Scientist: This site on the CRISPR type III-B/RAMP module-associated protein Cmr5 is mostly helical, with alanines and leucines lying among arginines and glutamines. How does a nanobody cover the nonpolar patches while satisfying the charged and polar groups beside them?

The target sequence is: MSNSMAQANLDRLAAQHAQNIIRRLVDEDKDGKDRTDSKEIKKAASSADNTVTKALGVLQENGVYACFLYLKAKEKENGDVVIEEMLNLLDRLGFGWNKPEDENGRVDISAEAVLKHVTEKVTANLERLLLAKETLEQMLIYARYGAKTRG

The starting nanobody is: EVQLVESGGGLVQPGGSLRLSCAASGFTFSSYYMSWVRQAPGKGLEWIGEINTDSSTIYNPSLKSLVTISRDNSKNTLYLQMNSLRAEDTATYYCTAAEPDAKVFQEENYYWGQGTTVTVSS

Predicted starting complex, target first:
């Protein structure tokens, strides 16, 4: 696959995971049920917008590790959703990074597991780290647009 | 064996509309994500949007008001409807197909057509 074709696929990946973030934070409640109340949707959209906007700022200024740390430290349940989608996106780049897993084979989003995974896999190669950063930035930019159209 | 053949390109005036088609063969069409990608002269590839196996769609946010992607699984055909065309929409438009689990930087089941050229000009 040429570098040009890879870029188009990276854009697609960013859009898919951004849409997942907005569906999970705004279109669905914490139990996975569709929200139907327009006031609840607007509140959830504002909350999602705040989360992804701040995460994007940390990512742009301080990098991938800092972004994961910020989301774990400051963004509670919204942060966990964003972290899961970030990890899914990164695995789908195809570098063999996988995802941190708990004893049941589910994604382990504990702070210790996530930050160890980022340090050992994602930051280990500078070229891949830069690509990861740019793709996650695009995902968060798309998520901001998705949140704003709901609000 | 796998073929994706785009058609419907041509010259169109600014403000006009155009529908592109992509005829697919050599794979189980209904099981693949289908996408449109374009390349303006001298520019890189720009992803337009995709349509899932259940016909749900995701669009590039900067293009979503201008395009509509649909599929007809009974005819193995993907469509791109474009409206309110501008000179900057001049490009070669490509149809692509991927398995849902395809990873970007691995040997892959990404398939590409040869493209159809759209020119938006007075």
């Amino acid at each position: 696959m040429s570098n040009s074709m890879a870029q188009a696929n990276l854009d697609r990946l960013a859009a898919q995971h951004a849409q997942n973030i907005i569906r999970r934070l705004v279109d669905e409640d914490k139990d996975g049920k569709d929200r139907t109340d327009s006031k609840e949707i607007k509140k959830a959209a504002s909350s999602a917008d705040n989360t992804v906007t701040k995460a994007l700022g940390v990512l742009q200024e301080n990098g991938v590790y800092a972004c994961f740390l910020y989301l774990k430290a400051k963004e509670k349940e919204n942060g966990d959703v964003v972290i899961e989608e970030m990890l899914n996106l990164l695995d789908r780049l195809g570098f063999g990074w996988n995802k941190p897993e708990d004893e049941n084979g589910r994604v382990d989003i504990s702070a210790e597991a996530v930050l160890k995974h980022v340090t050992e896999k994602v930051t280990a190669n500078l070229e891949r780290l830069l690509l990861a950063k740019e793709t996650l930035e695009q995902m968060l930019i798309y998520a901001r647009y998705g949140a704003k159209t709901r609000g | 064996e796998v073929q994706l053949v785009e058609s419907g390109g041509g010259l169109v005036q600014p403000g006009g509309s155009l529908r592109l088609s992509c005829a697919a063969s050599g794979f189980t069409f209904s099981s693949y994500y289908m996408s449109w990608v374009r390349q303006a002269p001298g520019k890189g590839l720009e992803w337009i949007g995709e349509i899932n196996t259940d016909s749900s769609t995701i669009y590039n946010p900067s293009l979503k008001s201008l395009v509509t992607i649909s599929r007809d699984n009974s005819k193995n055909t993907l469509y791109l409807q474009m409206n309110s065309l501008r000179a900057e929409d001049t490009a070669t438009y490509y149809c692509t197909a991927a398995e849902p689990d395809a990873k970007v930087f691995q040997e892959e089941n990404y398939y590409w057509g040869q493209g159809t050229t759209v020119t938006v000009s007075s």

Colleague: Every structure and outcome here is a computed prediction, not a measurement. Numbering is sequential along each chain and follows no antibody scheme. The binder starts with its framework and CDR2 against the target's N-terminal helix, while CDR3 reaches both that helix and the region around target Arg92.

Scientist: What does P100Y do in the binder's CDR3?

Colleague: Pro100 only grazes target Arg92. The variant comes out behind the starting design in the prediction, with no reliable placement on the target. Proline restricts the backbone, so it may help shape the loop. The starting design remains the template, meaning the best design so far.

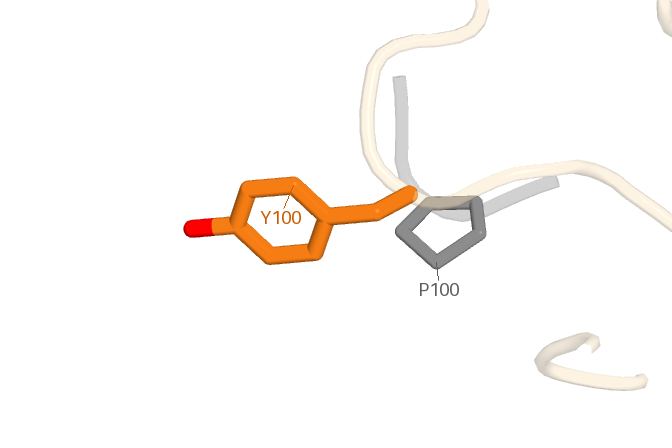
P100Y is shown with the old side chain gray and the new one orange; target residues, blue in these close-ups, are too distant to be drawn here. Only one of the repeated predictions is pictured each time, with dashes for its possible hydrogen bonds; the discussion ignores those that don't recur across predictions.

Scientist: And Q106E, further along CDR3?

Colleague: Gln106 rests against target Gly94. The prediction puts this variant about level with the template, so the mutation is not kept. Glu106 has no consistent partner, binder Phe105 loses its backbone hydrogen bond to target Leu93, and binder Tyr110 leaves target Met1. Those contacts seem dispensable.

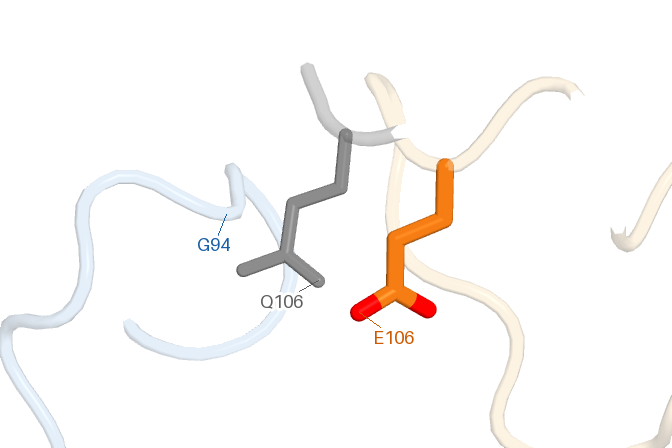
Q106E is shown beside target Gly94.

Scientist: What about V104S, in the same loop?

Colleague: Val104 sits among target Ala6, Asn9, Leu10 and Leu93, and its backbone hydrogen-bonds to that of Arg92. Serine falls behind in the prediction, and no dependable complex emerges. A hydroxyl is probably costly to bury among these largely nonpolar neighbours.

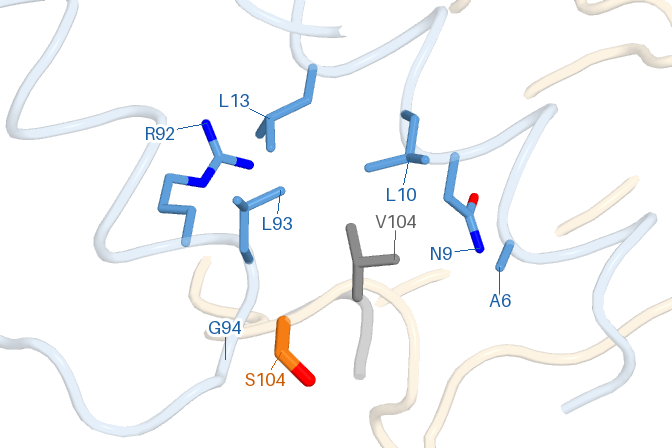
V104S is overlaid on the template's pose near target Ala6, Asn9, Leu10 and Leu93.

Scientist: How does I58Q fare in CDR2?

Colleague: Ile58 lies against target Ala15, Gln16 and Gln19. The variant comes out behind in the prediction, with its position on the target uncertain. Isoleucine likely covers the alanine and the carbon portions of those glutamines better than a flexible, polar side chain can.

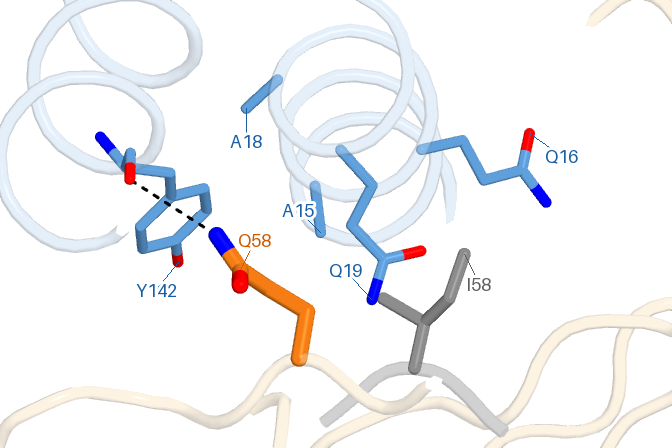
I58Q appears with target Ala15, Gln16, Ala18, Gln19 and Tyr142.

Scientist: Back in CDR3, what happens with V104A?

Colleague: This trims the valine that touches target Ala6, Asn9, Leu10 and Leu93. It comes out ahead in the prediction and becomes the template. Ala104 keeps the Leu10 contact and the backbone bond to Arg92, and its backbone now hydrogen-bonds to Asn9. The backbone of binder Ala102 also gains a bond to target Arg92, while binder Phe105 loses its bond to target Leu93 and binder Tyr110 leaves target Met1. A smaller side chain that stays nonpolar may let the loop's backbone settle more favorably.

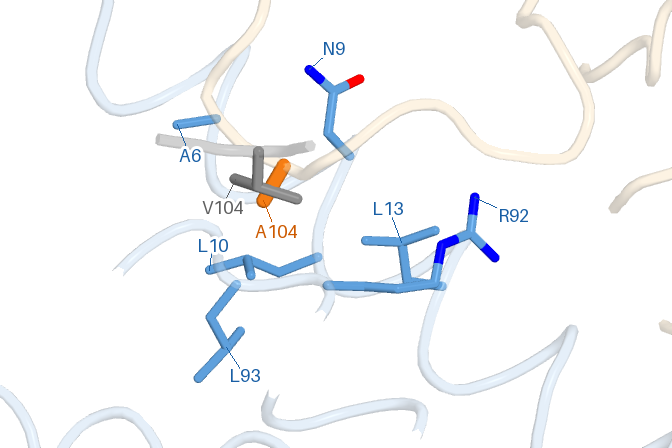
V104A is shown among target Ala6, Asn9, Leu10, Arg92 and Leu93.

Scientist: What does Y110E do, late in CDR3?

Colleague: Tyr110 leans on target Asn9 and hydrogen-bonds to Arg12. The variant lands far behind in the prediction, without a trustworthy docking arrangement. Glutamate could in principle pair with the arginine, but charge apparently cannot replace a ring that supplies both packing surface and a well-placed hydroxyl.

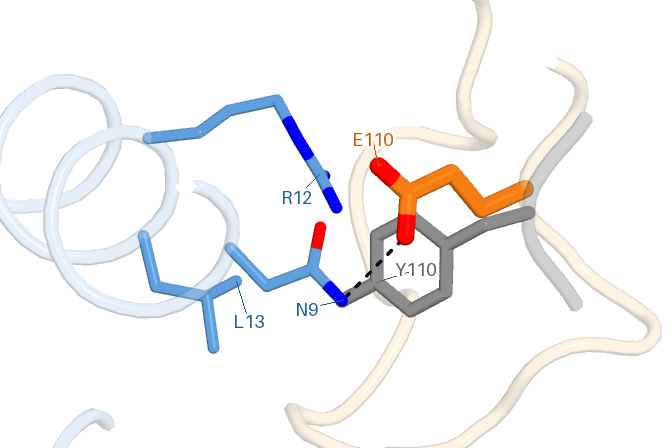
Y110E is drawn with target Asn9, Arg12 and Leu13.

Scientist: And A102D, also in CDR3?

Colleague: Ala102 bonds through its backbone to target Arg92. Aspartate comes out far behind in the prediction, and the model cannot place the binder with confidence. Despite the arginines nearby, a carboxylate may crowd this stretch of loop or shed water without finding a suitable partner.

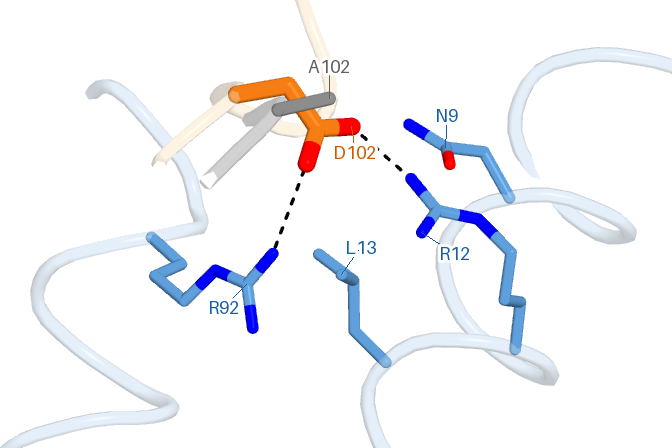
A102D is shown near target Asn9, Arg12, Leu13 and Arg92.

Scientist: What does Q106E do on the template carrying V104A?

Colleague: Here Gln106 has no lasting contact with the target. The variant moves ahead in the prediction, making V104A/Q106E the template. Glu106 has no lasting contact either, so contacts do not explain the gain. The same mutation makes little difference on the starting design, which suggests that its value depends on the surrounding loop.

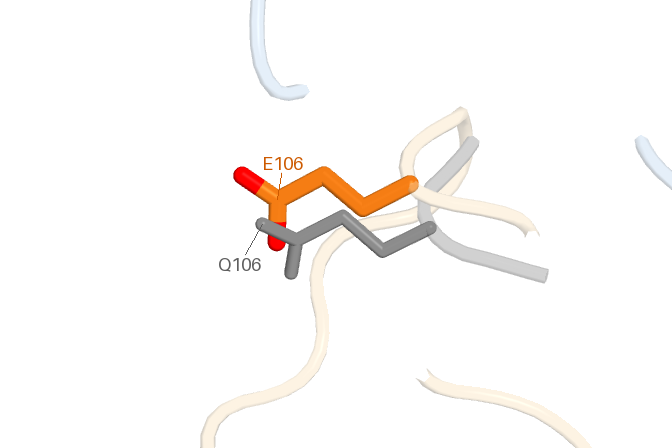
Q106E is shown with no target residue close enough to draw.

Scientist: How about A104K?

Colleague: Binder Ala104 touches target Leu10, with backbone bonds to Asn9 and Arg92. The prediction puts lysine far behind and offers no convincing bound arrangement. A long, charged side chain probably suits neither the space nor the leucines around it.

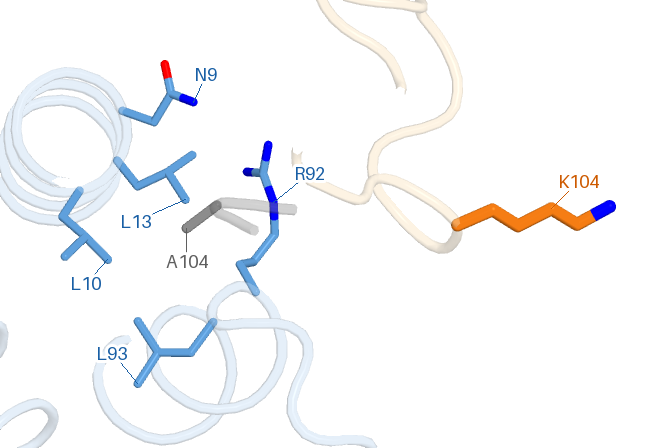
A104K is overlaid on the template's pose beside target Asn9, Leu10, Arg92 and Leu93.

Scientist: And an aromatic side chain there, with A104Y?

Colleague: This replaces the same methyl group beside target Leu10. Tyrosine also comes out far behind in the prediction, and the complex is too uncertain for its contacts to be read. Since tyrosine is uncharged, bulk looks like a problem in itself.

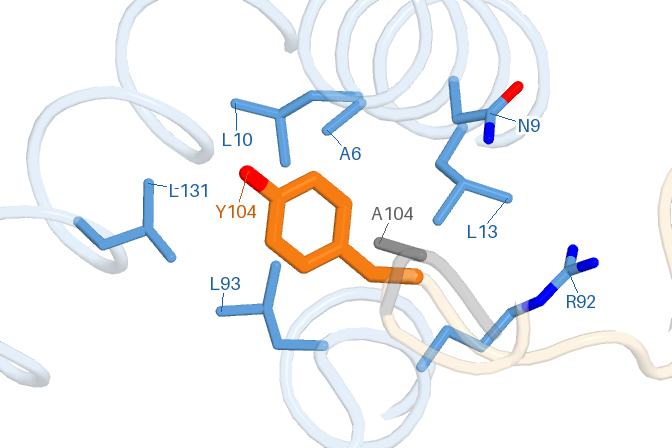
A104Y appears with target Ala6, Leu10, Arg92, Leu93 and Leu131.

Scientist: Returning to CDR2, what does I58T do?

Colleague: Ile58 spans target Ala15, Gln16 and Gln19. The variant finishes behind in the prediction. Thr58 still touches Ala15 and Gln19 and adds a hydrogen bond to Gln19, but it loses Gln16. Together with I58Q, this suggests that nonpolar coverage is worth more here than an added polar group.

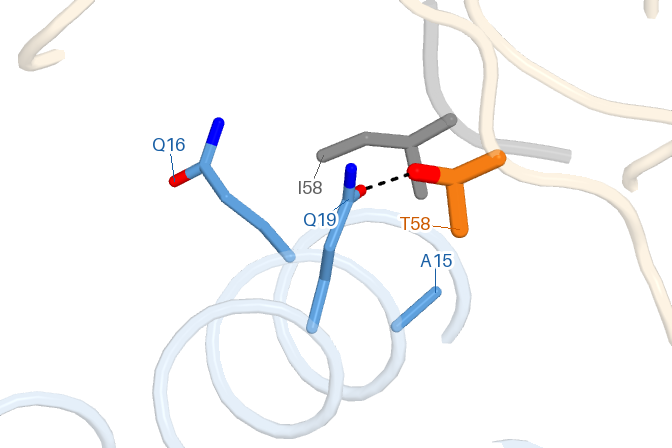
I58T is shown against target Ala15, Gln16 and Gln19.

Scientist: What about N109A in CDR3?

Colleague: Asn109 makes no persistent contact with the target. This variant comes out far ahead in the prediction, and the template becomes V104A/Q106E/N109A. Ala109 has no regular partner either. Elsewhere, binder Tyr110 regains target Met1, and binder Lys103 loses its salt bridge to target Asp91. These shifts do not readily explain so large a gain; alanine may act indirectly, through the loop's conformation.

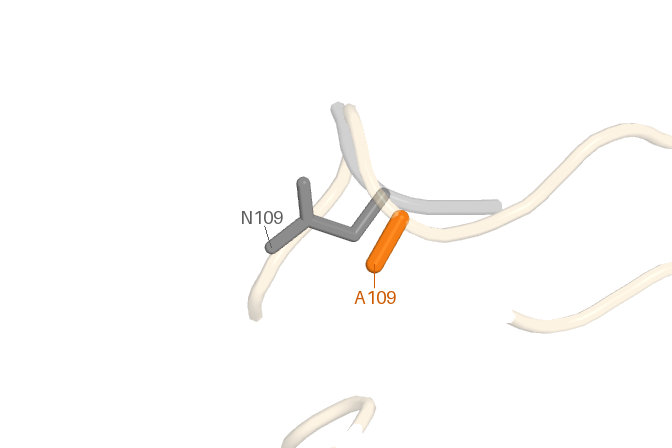
N109A is shown with no target residue within drawing range.

Scientist: And D54G in CDR2?

Colleague: Asp54 has no stable partner on the target. Glycine comes out ahead in the prediction, so D54G joins the template. Gly54 does not engage the target consistently either, leaving the gain unexplained by contacts. Easing a turn or removing an unhelpful charge are both possibilities.

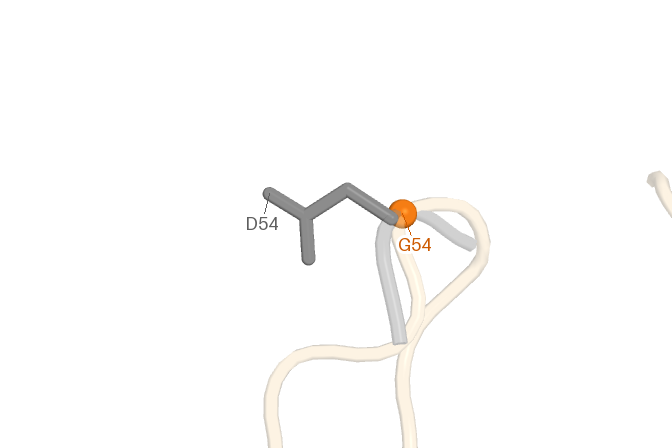
D54G is shown without target residues, none being near enough.

Scientist: What happens with Y110A?

Colleague: Binder Tyr110 still lies against target Asn9 and bonds to Arg12. Alanine drops far behind in the prediction, and the binder has no well-defined placement. This mutation adds no charge, so loss of the tyrosine itself is the likely common cause for Y110A and Y110E.

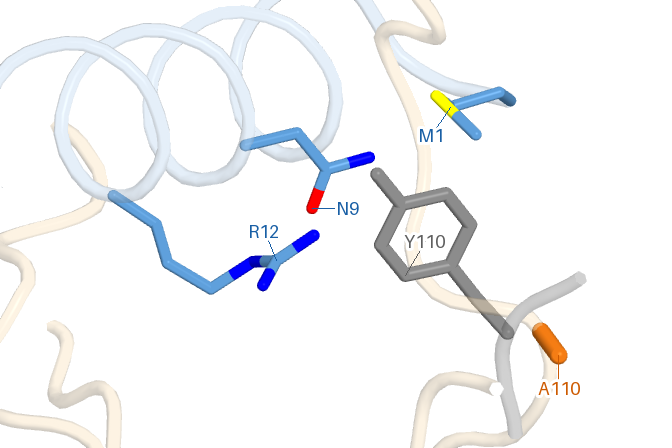
Y110A is overlaid on the template's pose near target Met1, Asn9 and Arg12.

Scientist: How does A104Y fare on the present template?

Colleague: Binder Ala104 still meets target Leu10 and bonds through its backbone to Asn9 and Arg92. Tyrosine again comes out far behind in the prediction. This time its contacts can be read: it touches target Ala6, Leu10, Leu93 and Leu131 and keeps the Arg92 bond, but loses the one to Asn9.

Elsewhere, binder Tyr33 gains target Gln16, binder Trp47 gains target Tyr142, and binder Phe105 trades target Ala6 for Leu93. Binder Leu45 loses its backbone bond to target Ser4, and binder Ile58 loses target Gln16. The ring seems to gain packing by shifting the wider interface.

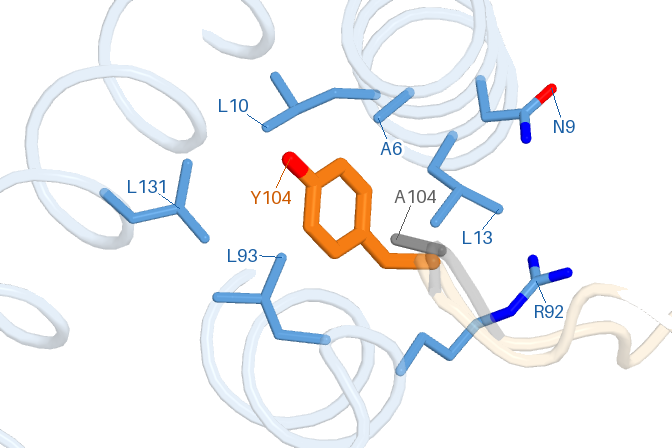
A104Y is drawn among target Ala6, Asn9, Leu10, Leu93 and Leu131.

Scientist: And A104M, with a flexible, nonpolar side chain?

Colleague: It replaces the same alanine beside target Leu10, Asn9 and Arg92. The prediction places it far behind. Met104 keeps the backbone bonds and touches target Ala6, Leu10 and Leu93, but binder Leu45 again loses its bond to target Ser4. The local contacts alone do not explain the drop; even flexible bulk may disturb how the framework sits.

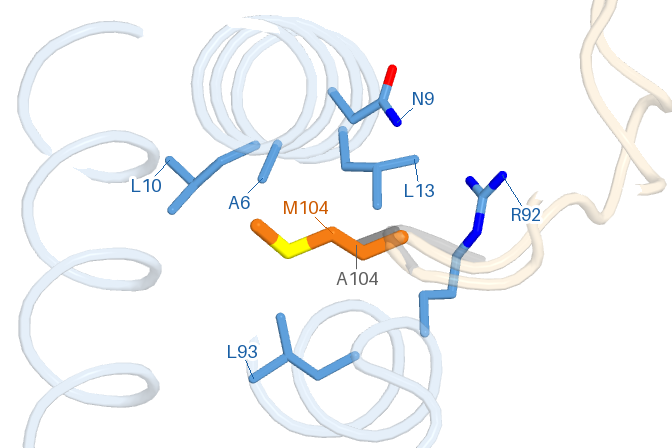
A104M appears with target Ala6, Asn9, Leu10, Arg92 and Leu93.

Scientist: What does Y33F do in CDR1?

Colleague: Tyr33 only brushes target Arg12 and Gln16. The variant comes out about even in the prediction, and the template is unchanged. Phe33 touches the same residues just as lightly, so the hydroxyl appears to contribute little.

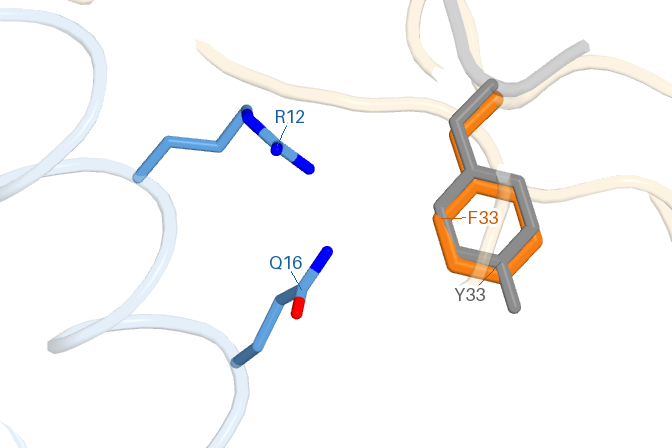
Y33F is shown near target Arg12 and Gln16.

Scientist: Which design is best overall?

Colleague: D54G/V104A/Q106E/N109A, which comes out far ahead of the start in the prediction and has a confidently modelled interface.

Its sequence is: EVQLVESGGGLVQPGGSLRLSCAASGFTFSSYYMSWVRQAPGKGLEWIGEINTGSSTIYNPSLKSLVTISRDNSKNTLYLQMNSLRAEDTATYYCTAAEPDAKAFEEEAYYWGQGTTVTVSS

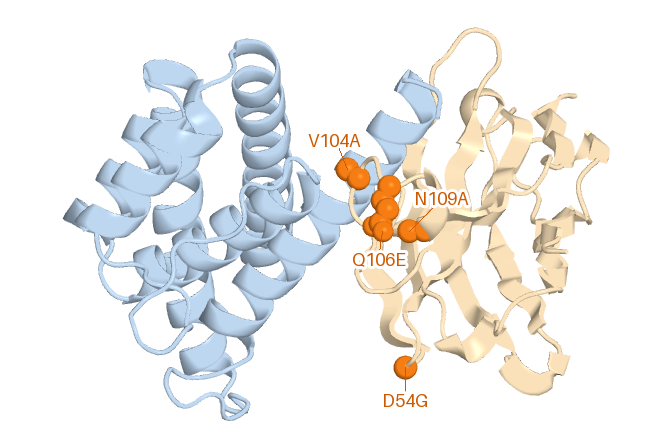
The whole complex shows the target in pale blue and the binder in pale orange, with D54G/V104A/Q106E/N109A marked by orange spheres.

Scientist: So what does this target want from a binder?

Colleague: The predictions favor broad coverage of its N-terminal helix. Binder Val37, Leu45, Trp47 and Trp112 cover the stretch from target Ser4 to Ala15, while binder Glu50 forms a salt bridge with target Arg12 and a hydrogen bond with Gln16. Binder Pro61 meets target Tyr142 and Tyr145, and binder Phe105 meets target Ala6, Phe95 and Leu131. No variant tests these binder positions.

Among the tested positions, the predictions favor nonpolar isoleucine at 58, tyrosine at 110, and a small, nonpolar alanine at 104. They also favor keeping Pro100 and Ala102, whose backbones join that of Ala104 in bonding to target Arg92. Gly54, Glu106 and Ala109 help without consistent target contact, though Glu106 does so only in the variant that already carries Ala104.

They disfavor bulk or polarity at 104, polar replacements at 58, aspartate at 102, tyrosine at 100, and losing the tyrosine at 110. Letting the CDR3 backbone fit against this site appears to matter more than adding side-chain contacts.